Side-chain swaps in a nanobody against a Sel1 repeat protein

The target was a Sel1 repeat family protein from Rhodospirillales.

Target sequence: MRDDFRGNPLWDYRHHKAARMHFKTDNGERLDDIRRRALTVLRSYCEGATLGTEEIAGPLWALVDVTHGSQSVKGACDWFRVAAAYGEDEELRRALLAEAYGKIERALRCYL

Starting nanobody, numbered sequentially along the chain: QVQLVESGGALVQPGGSLRLSCAASGFTSEIPLARWYRQAPGKEREWVAGMIPSIGKTSYEDSVKGRFTISRDDARNTVYLQMNSLKPEDTAVYYCNVEQDGDYWGQGTQVTVSS

This is the structural model for those sequences.
């Protein structure tokens, strides 16, 4: 049984050791490839893929890391974290996920 | 520092109306999600309504749909809960909640619906 989202386990995603294990980067992997892999996972979640907490937190951590802790990227990822943990209404959750994903894409354009 | 302050709770007769306010301060970026919860004596806190302030999308728990409306005022960074057609079962302490980089709660405001 999944926990409800009130105790959002993604609060420390940027320092969460298990999250790093679920989204590894290879030595020499290009930053653009890392971004694409992370966005692919997050988009699949928005489209209904069944993913656990660490599977979502890893890509979010990677995006903040490859942008050197950018506040705009961090803020957009926080939106995604809130949406992923929201459990009271699925329609609102899906809308918030879509908003969060869009914010992440926009924030990343500064690093194209 | 982030603060949420609820106000507007009162004693009201069945069928009456109240408007609750949640004044938010100390937030440095746009709030992704604002919610109202309530807790009656001896019961667990339950979700009442939520909204995404940036796009105005709202959602409600079934028992309050059509009677309660969540809204916001960007100029004042305030979230409202308009409660109409109040019933005795709406009696509770009402809490404002904002989730952003953390989970923030107000102190609560008492709503009592009684003859």

All structures and shifts in binding described here came from computation, not experiment.

1. The first swap, E30Y, replaced a CDR1 glutamate that rested on target Trp79 and formed a salt bridge with target Lys103. Relative to the starting design, predicted binding deteriorated. Tyr30 only grazed Trp79, and a new hydrogen bond from binder Ser54 to target Glu99 apparently could not repay the lost packing and charge pairing.

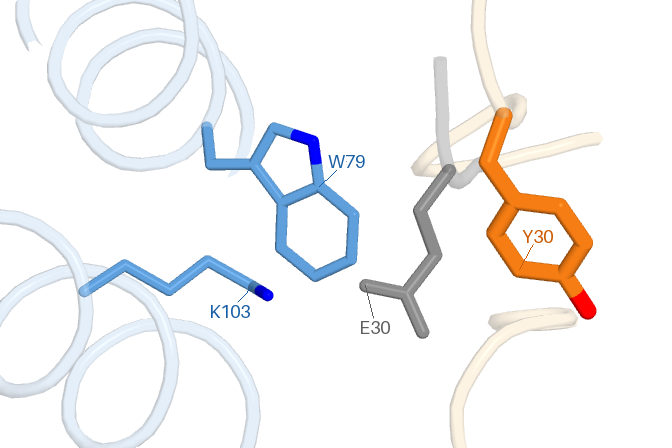
E30Y beside target Trp79 and Lys103, with the old side chain gray, the new one orange and target residues blue. Each close-up shows one of several predicted models, with close polar atoms joined by dashes; only those that persist from model to model count as bonds in the text.

2. G50W put tryptophan in place of a CDR2 glycine that brushed target Leu92. With this swap, affinity was expected to fall sharply. No reliable bound arrangement emerged, plausibly because the indole ring was too large for the available space.

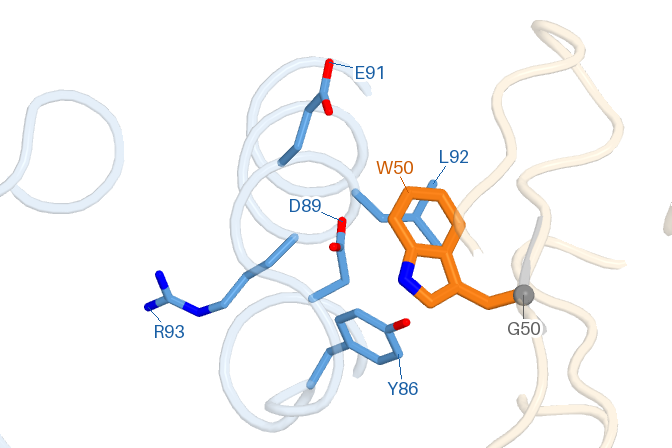
G50W overlaid on the earlier pose, with target Tyr86, Asp89, Glu91, Leu92 and Arg93.

3. P32V changed the CDR1 proline lying against target Trp79 and Val82. Modelled engagement of the target waned. The variant could not be placed with confidence; valine is also nonpolar, so the shape or backbone restraint of the proline ring may have mattered.

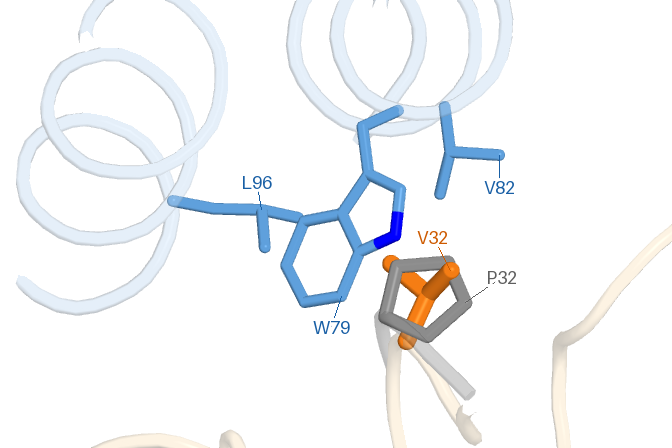
P32V with target Trp79, Val82 and Leu96.

4. S59L replaced a CDR2 serine that sat against target Asp89 and Leu92. Compared with the running best, still the starting design, predicted binding deteriorated greatly. The new contacts were uncertain, but a larger, nonpolar side chain probably fitted poorly beside the aspartate.

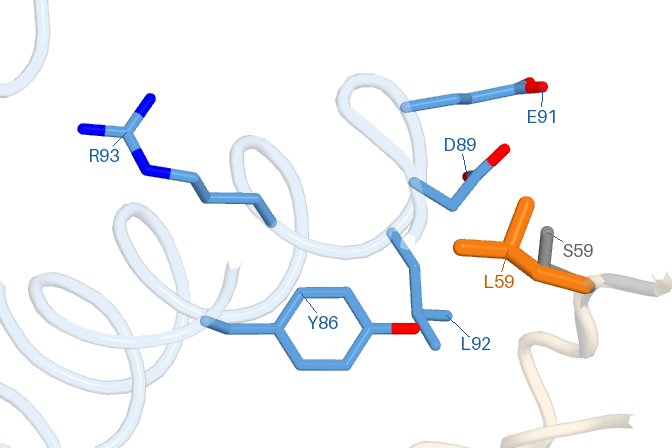
S59L overlaid on the earlier pose, with target residues including Asp89 and Leu92.

5. L33I altered the CDR1 leucine that contacted target Val82, Tyr86 and Leu96. A binder carrying it was predicted to lose affinity. No dependable pose was found, suggesting that branching nearer the backbone spoiled the fit even at equal size.

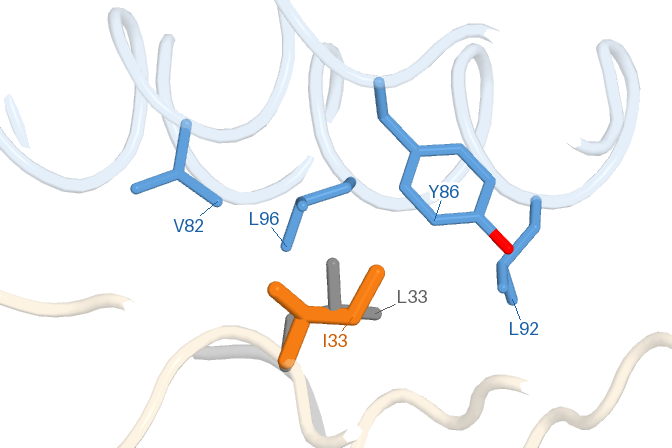
L33I with target Val82, Tyr86, Leu92 and Leu96.

6. I31V shortened a CDR1 isoleucine that made only glancing contact with target Trp79. Computed engagement intensified, and the variant became the running best. Val31 touched Trp79 just as lightly, so the contacts did not explain the gain.

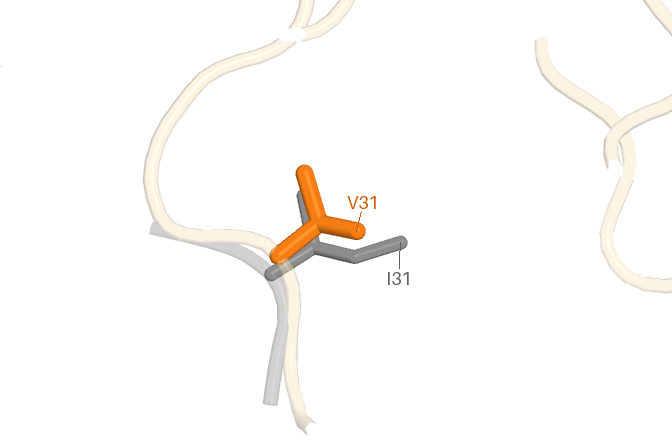
I31V, with no target residue near enough to be drawn.

7. With Val31 carried forward, M51F replaced a CDR2 methionine that skimmed target Leu92. Against the running best, predicted binding deteriorated severely. The model gave no trustworthy complex. Since methionine had offered the target so little, the rigid ring may instead have disturbed the nanobody's own packing.

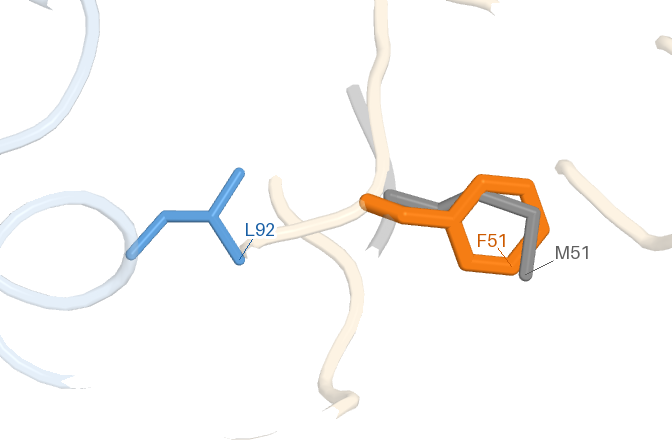
M51F superimposed on the earlier pose, near target Leu92.

8. S59D changed binder Ser59, which in the running best hydrogen-bonded to target Asp89 while lying against it and Leu92. Affinity was expected to drop steeply with this swap. The pose was unresolved. Repulsion between the aspartates was a likely contributor, although the loss with neutral leucine suggested that size also counted.

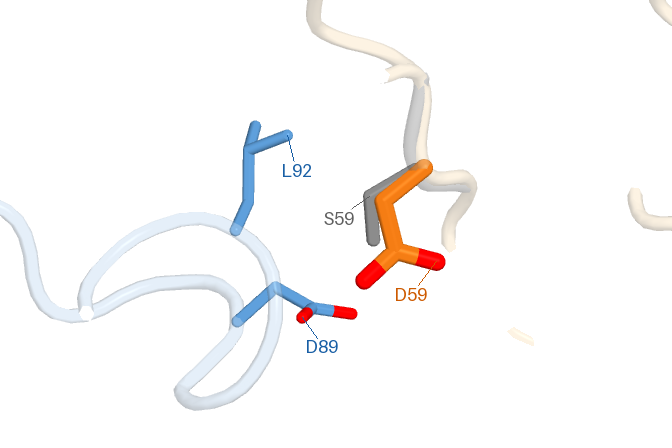
S59D superimposed on the earlier pose, with target Asp89 and Leu92.

9. R35G removed a CDR1 arginine that leaned on target Tyr86 and formed a salt bridge with target Glu88. Modelled engagement waned markedly. No credible placement remained, presumably because glycine supplied neither the complementary charge nor the packing surface.

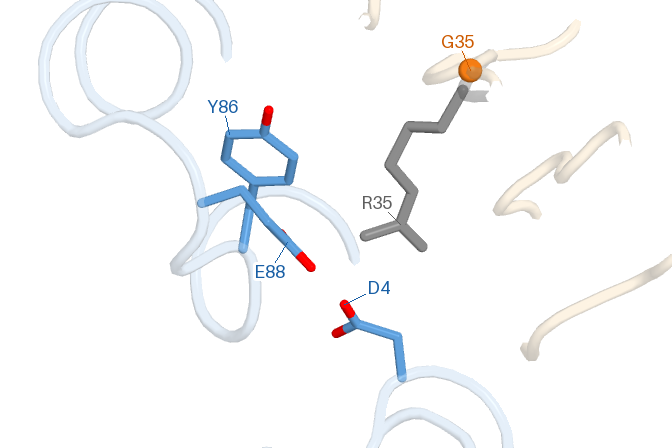
R35G overlaid on the earlier pose, with target Asp4, Tyr86 and Glu88.

10. I52N exchanged the CDR2 isoleucine covering target Leu92, Ala95 and Leu96 for asparagine. Predicted binding was far poorer than for the running best. The complex could not be modelled reliably; an amide would probably shed water without finding hydrogen-bond partners on this nonpolar helix face.

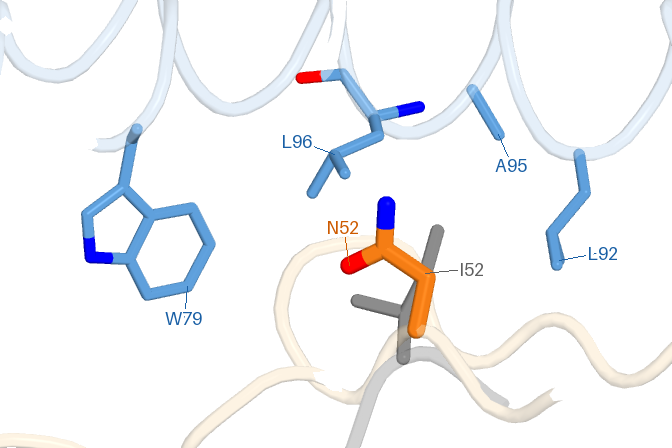
I52N overlaid on the earlier pose, with target Trp79, Leu92, Ala95 and Leu96.

11. G50S gave a small polar side chain to binder Gly50, which scarcely reached target Leu92. With serine there, affinity was predicted to rise, and the swap joined I31V in the running best. Ser50 lay against target Tyr86 and hydrogen-bonded to it, apparently outweighing a new close approach of like charges, binder Arg35 and target Arg6. The site seemed to have room for a hydroxyl, though not for tryptophan's rings.

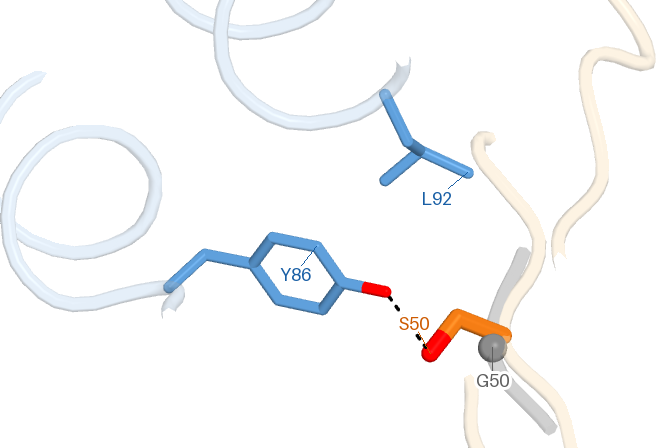
G50S with target Tyr86 and Leu92.

12. S59R substituted arginine for binder Ser59, still hydrogen-bonded to target Asp89 and touching target Leu92. Computed engagement waned greatly, and no convincing pose resulted. Arginine might have paired with the aspartate, so its failure alongside the nonpolar and acidic replacements pointed to a need for serine's compact hydroxyl.

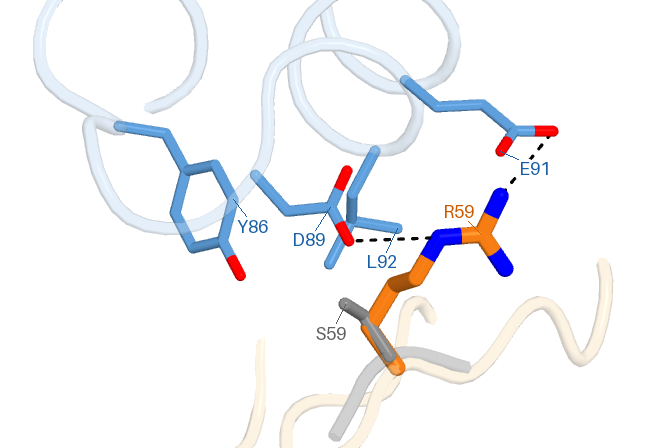
S59R with target Tyr86, Asp89, Glu91 and Leu92.

13. P32L placed leucine where binder Pro32 met target Trp79 and Val82. Relative to the running best, predicted binding deteriorated heavily. As with valine, the new contacts could not be established, reinforcing the inference that hydrophobicity was no substitute for proline's geometry.

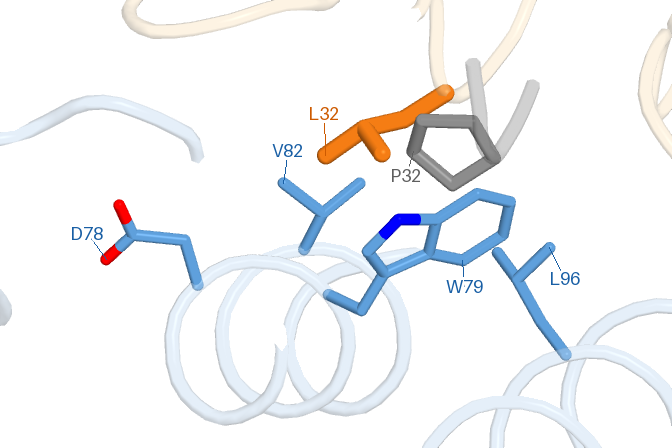
P32L with target Asp78, Trp79, Val82 and Leu96.

14. T58V replaced a CDR2 threonine in marginal contact with target Leu92. Affinity was expected to hold roughly steady, and the swap was not kept. Val58 remained equally peripheral, which probably explained the tolerance. Elsewhere, binder Lys57 lost its packing against Leu92, and binder Glu99 lost a salt bridge with target Arg6, at little apparent net cost.

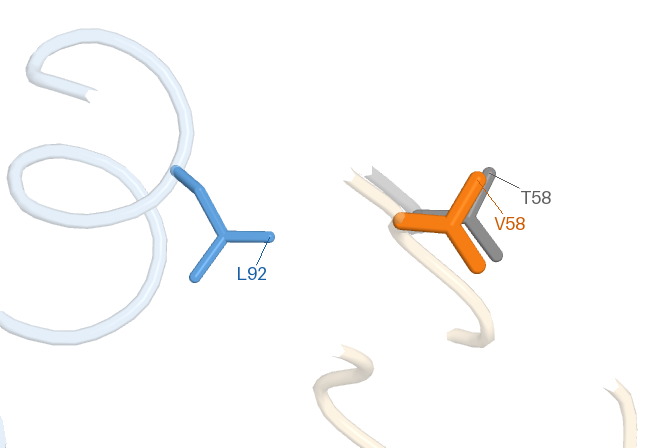
T58V near target Leu92.

15. L33S put serine in place of binder Leu33, nestled among target Val82, Tyr86 and Leu96. Modelled engagement waned sharply. The nanobody adopted a different pose, with Ser33 merely grazing target Arg20 and Asp65. Together with step 5, this suggested that leucine's particular nonpolar shape helped anchor the original arrangement.

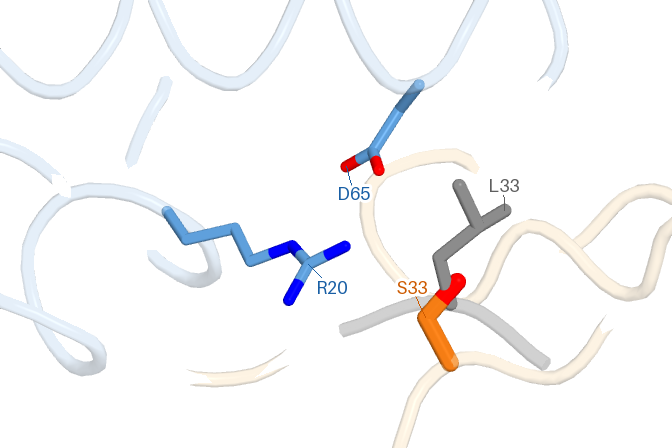
L33S with target Arg20 and Asp65, the earlier binder overlaid on the variant's pose.

16. Q100G removed the side chain of a CDR3 glutamine that, in the running best, lightly touched target Asp78 and Val82. Predicted binding improved, and the swap was retained. Gly100 made a backbone hydrogen bond to target Arg81, as Gln100 had in the starting design. Target Arg6 lost both its unfavorable proximity to binder Arg35 and its salt bridge with binder Glu99. Glycine's flexibility may have let the loop settle more comfortably.

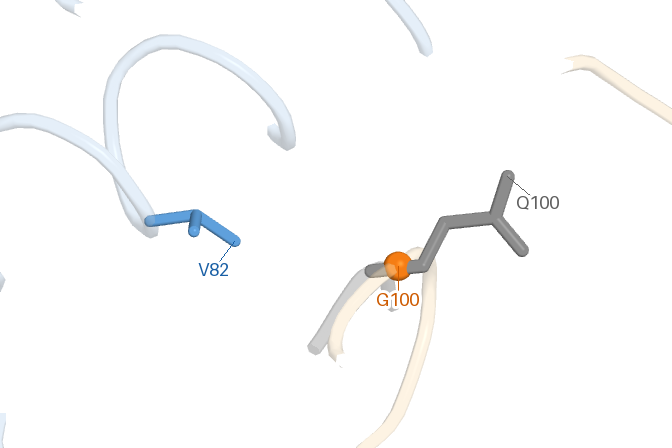
Q100G near target Val82.

The best design overall combined I31V, G50S and Q100G. It had a confidently modelled interface and was predicted to bind far better than the starting nanobody.

Final sequence: QVQLVESGGALVQPGGSLRLSCAASGFTSEVPLARWYRQAPGKEREWVASMIPSIGKTSYEDSVKGRFTISRDDARNTVYLQMNSLKPEDTAVYYCNVEGDGDYWGQGTQVTVSS

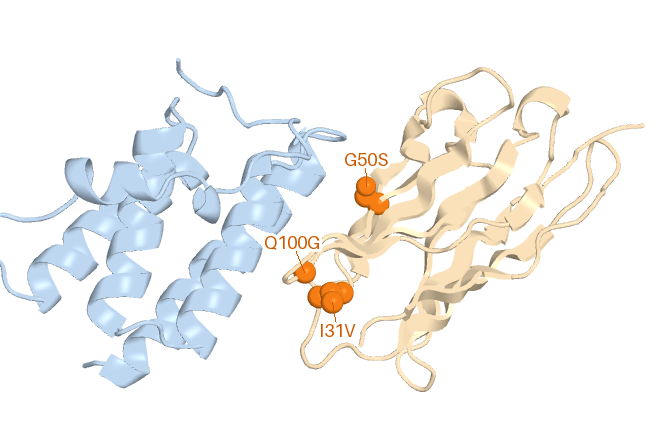
The whole final complex, with the target pale blue, the binder pale orange and side chains differing from the start as orange spheres.

The predictions favored closely fitted nonpolar side chains against the target's helices: binder Pro32 on target Trp79 and Val82, binder Leu33 on target Val82 and the nearby loop residue Tyr86, and binder Ile52 on target Leu92, Ala95 and Leu96. Along the target's loop they favored polar partners. Binder Arg35 and Tyr37 met target Glu88, while the binder's small Ser50 and Ser59 hydrogen-bonded to target Tyr86 and Asp89, respectively. Binder Lys57 paired with target Glu91, although neither it nor Tyr37 was varied.

Elsewhere on the binder, the models preferred glutamate to tyrosine at position 30, valine to isoleucine at 31 and glycine to glutamine at 100. They argued against bulky aromatics at 50 or 51, larger side chains at 59 whatever their charge, polar residues at 33 or 52, and removal of Arg35. Even modest nonpolar swaps at 32 and 33 were predicted to weaken binding.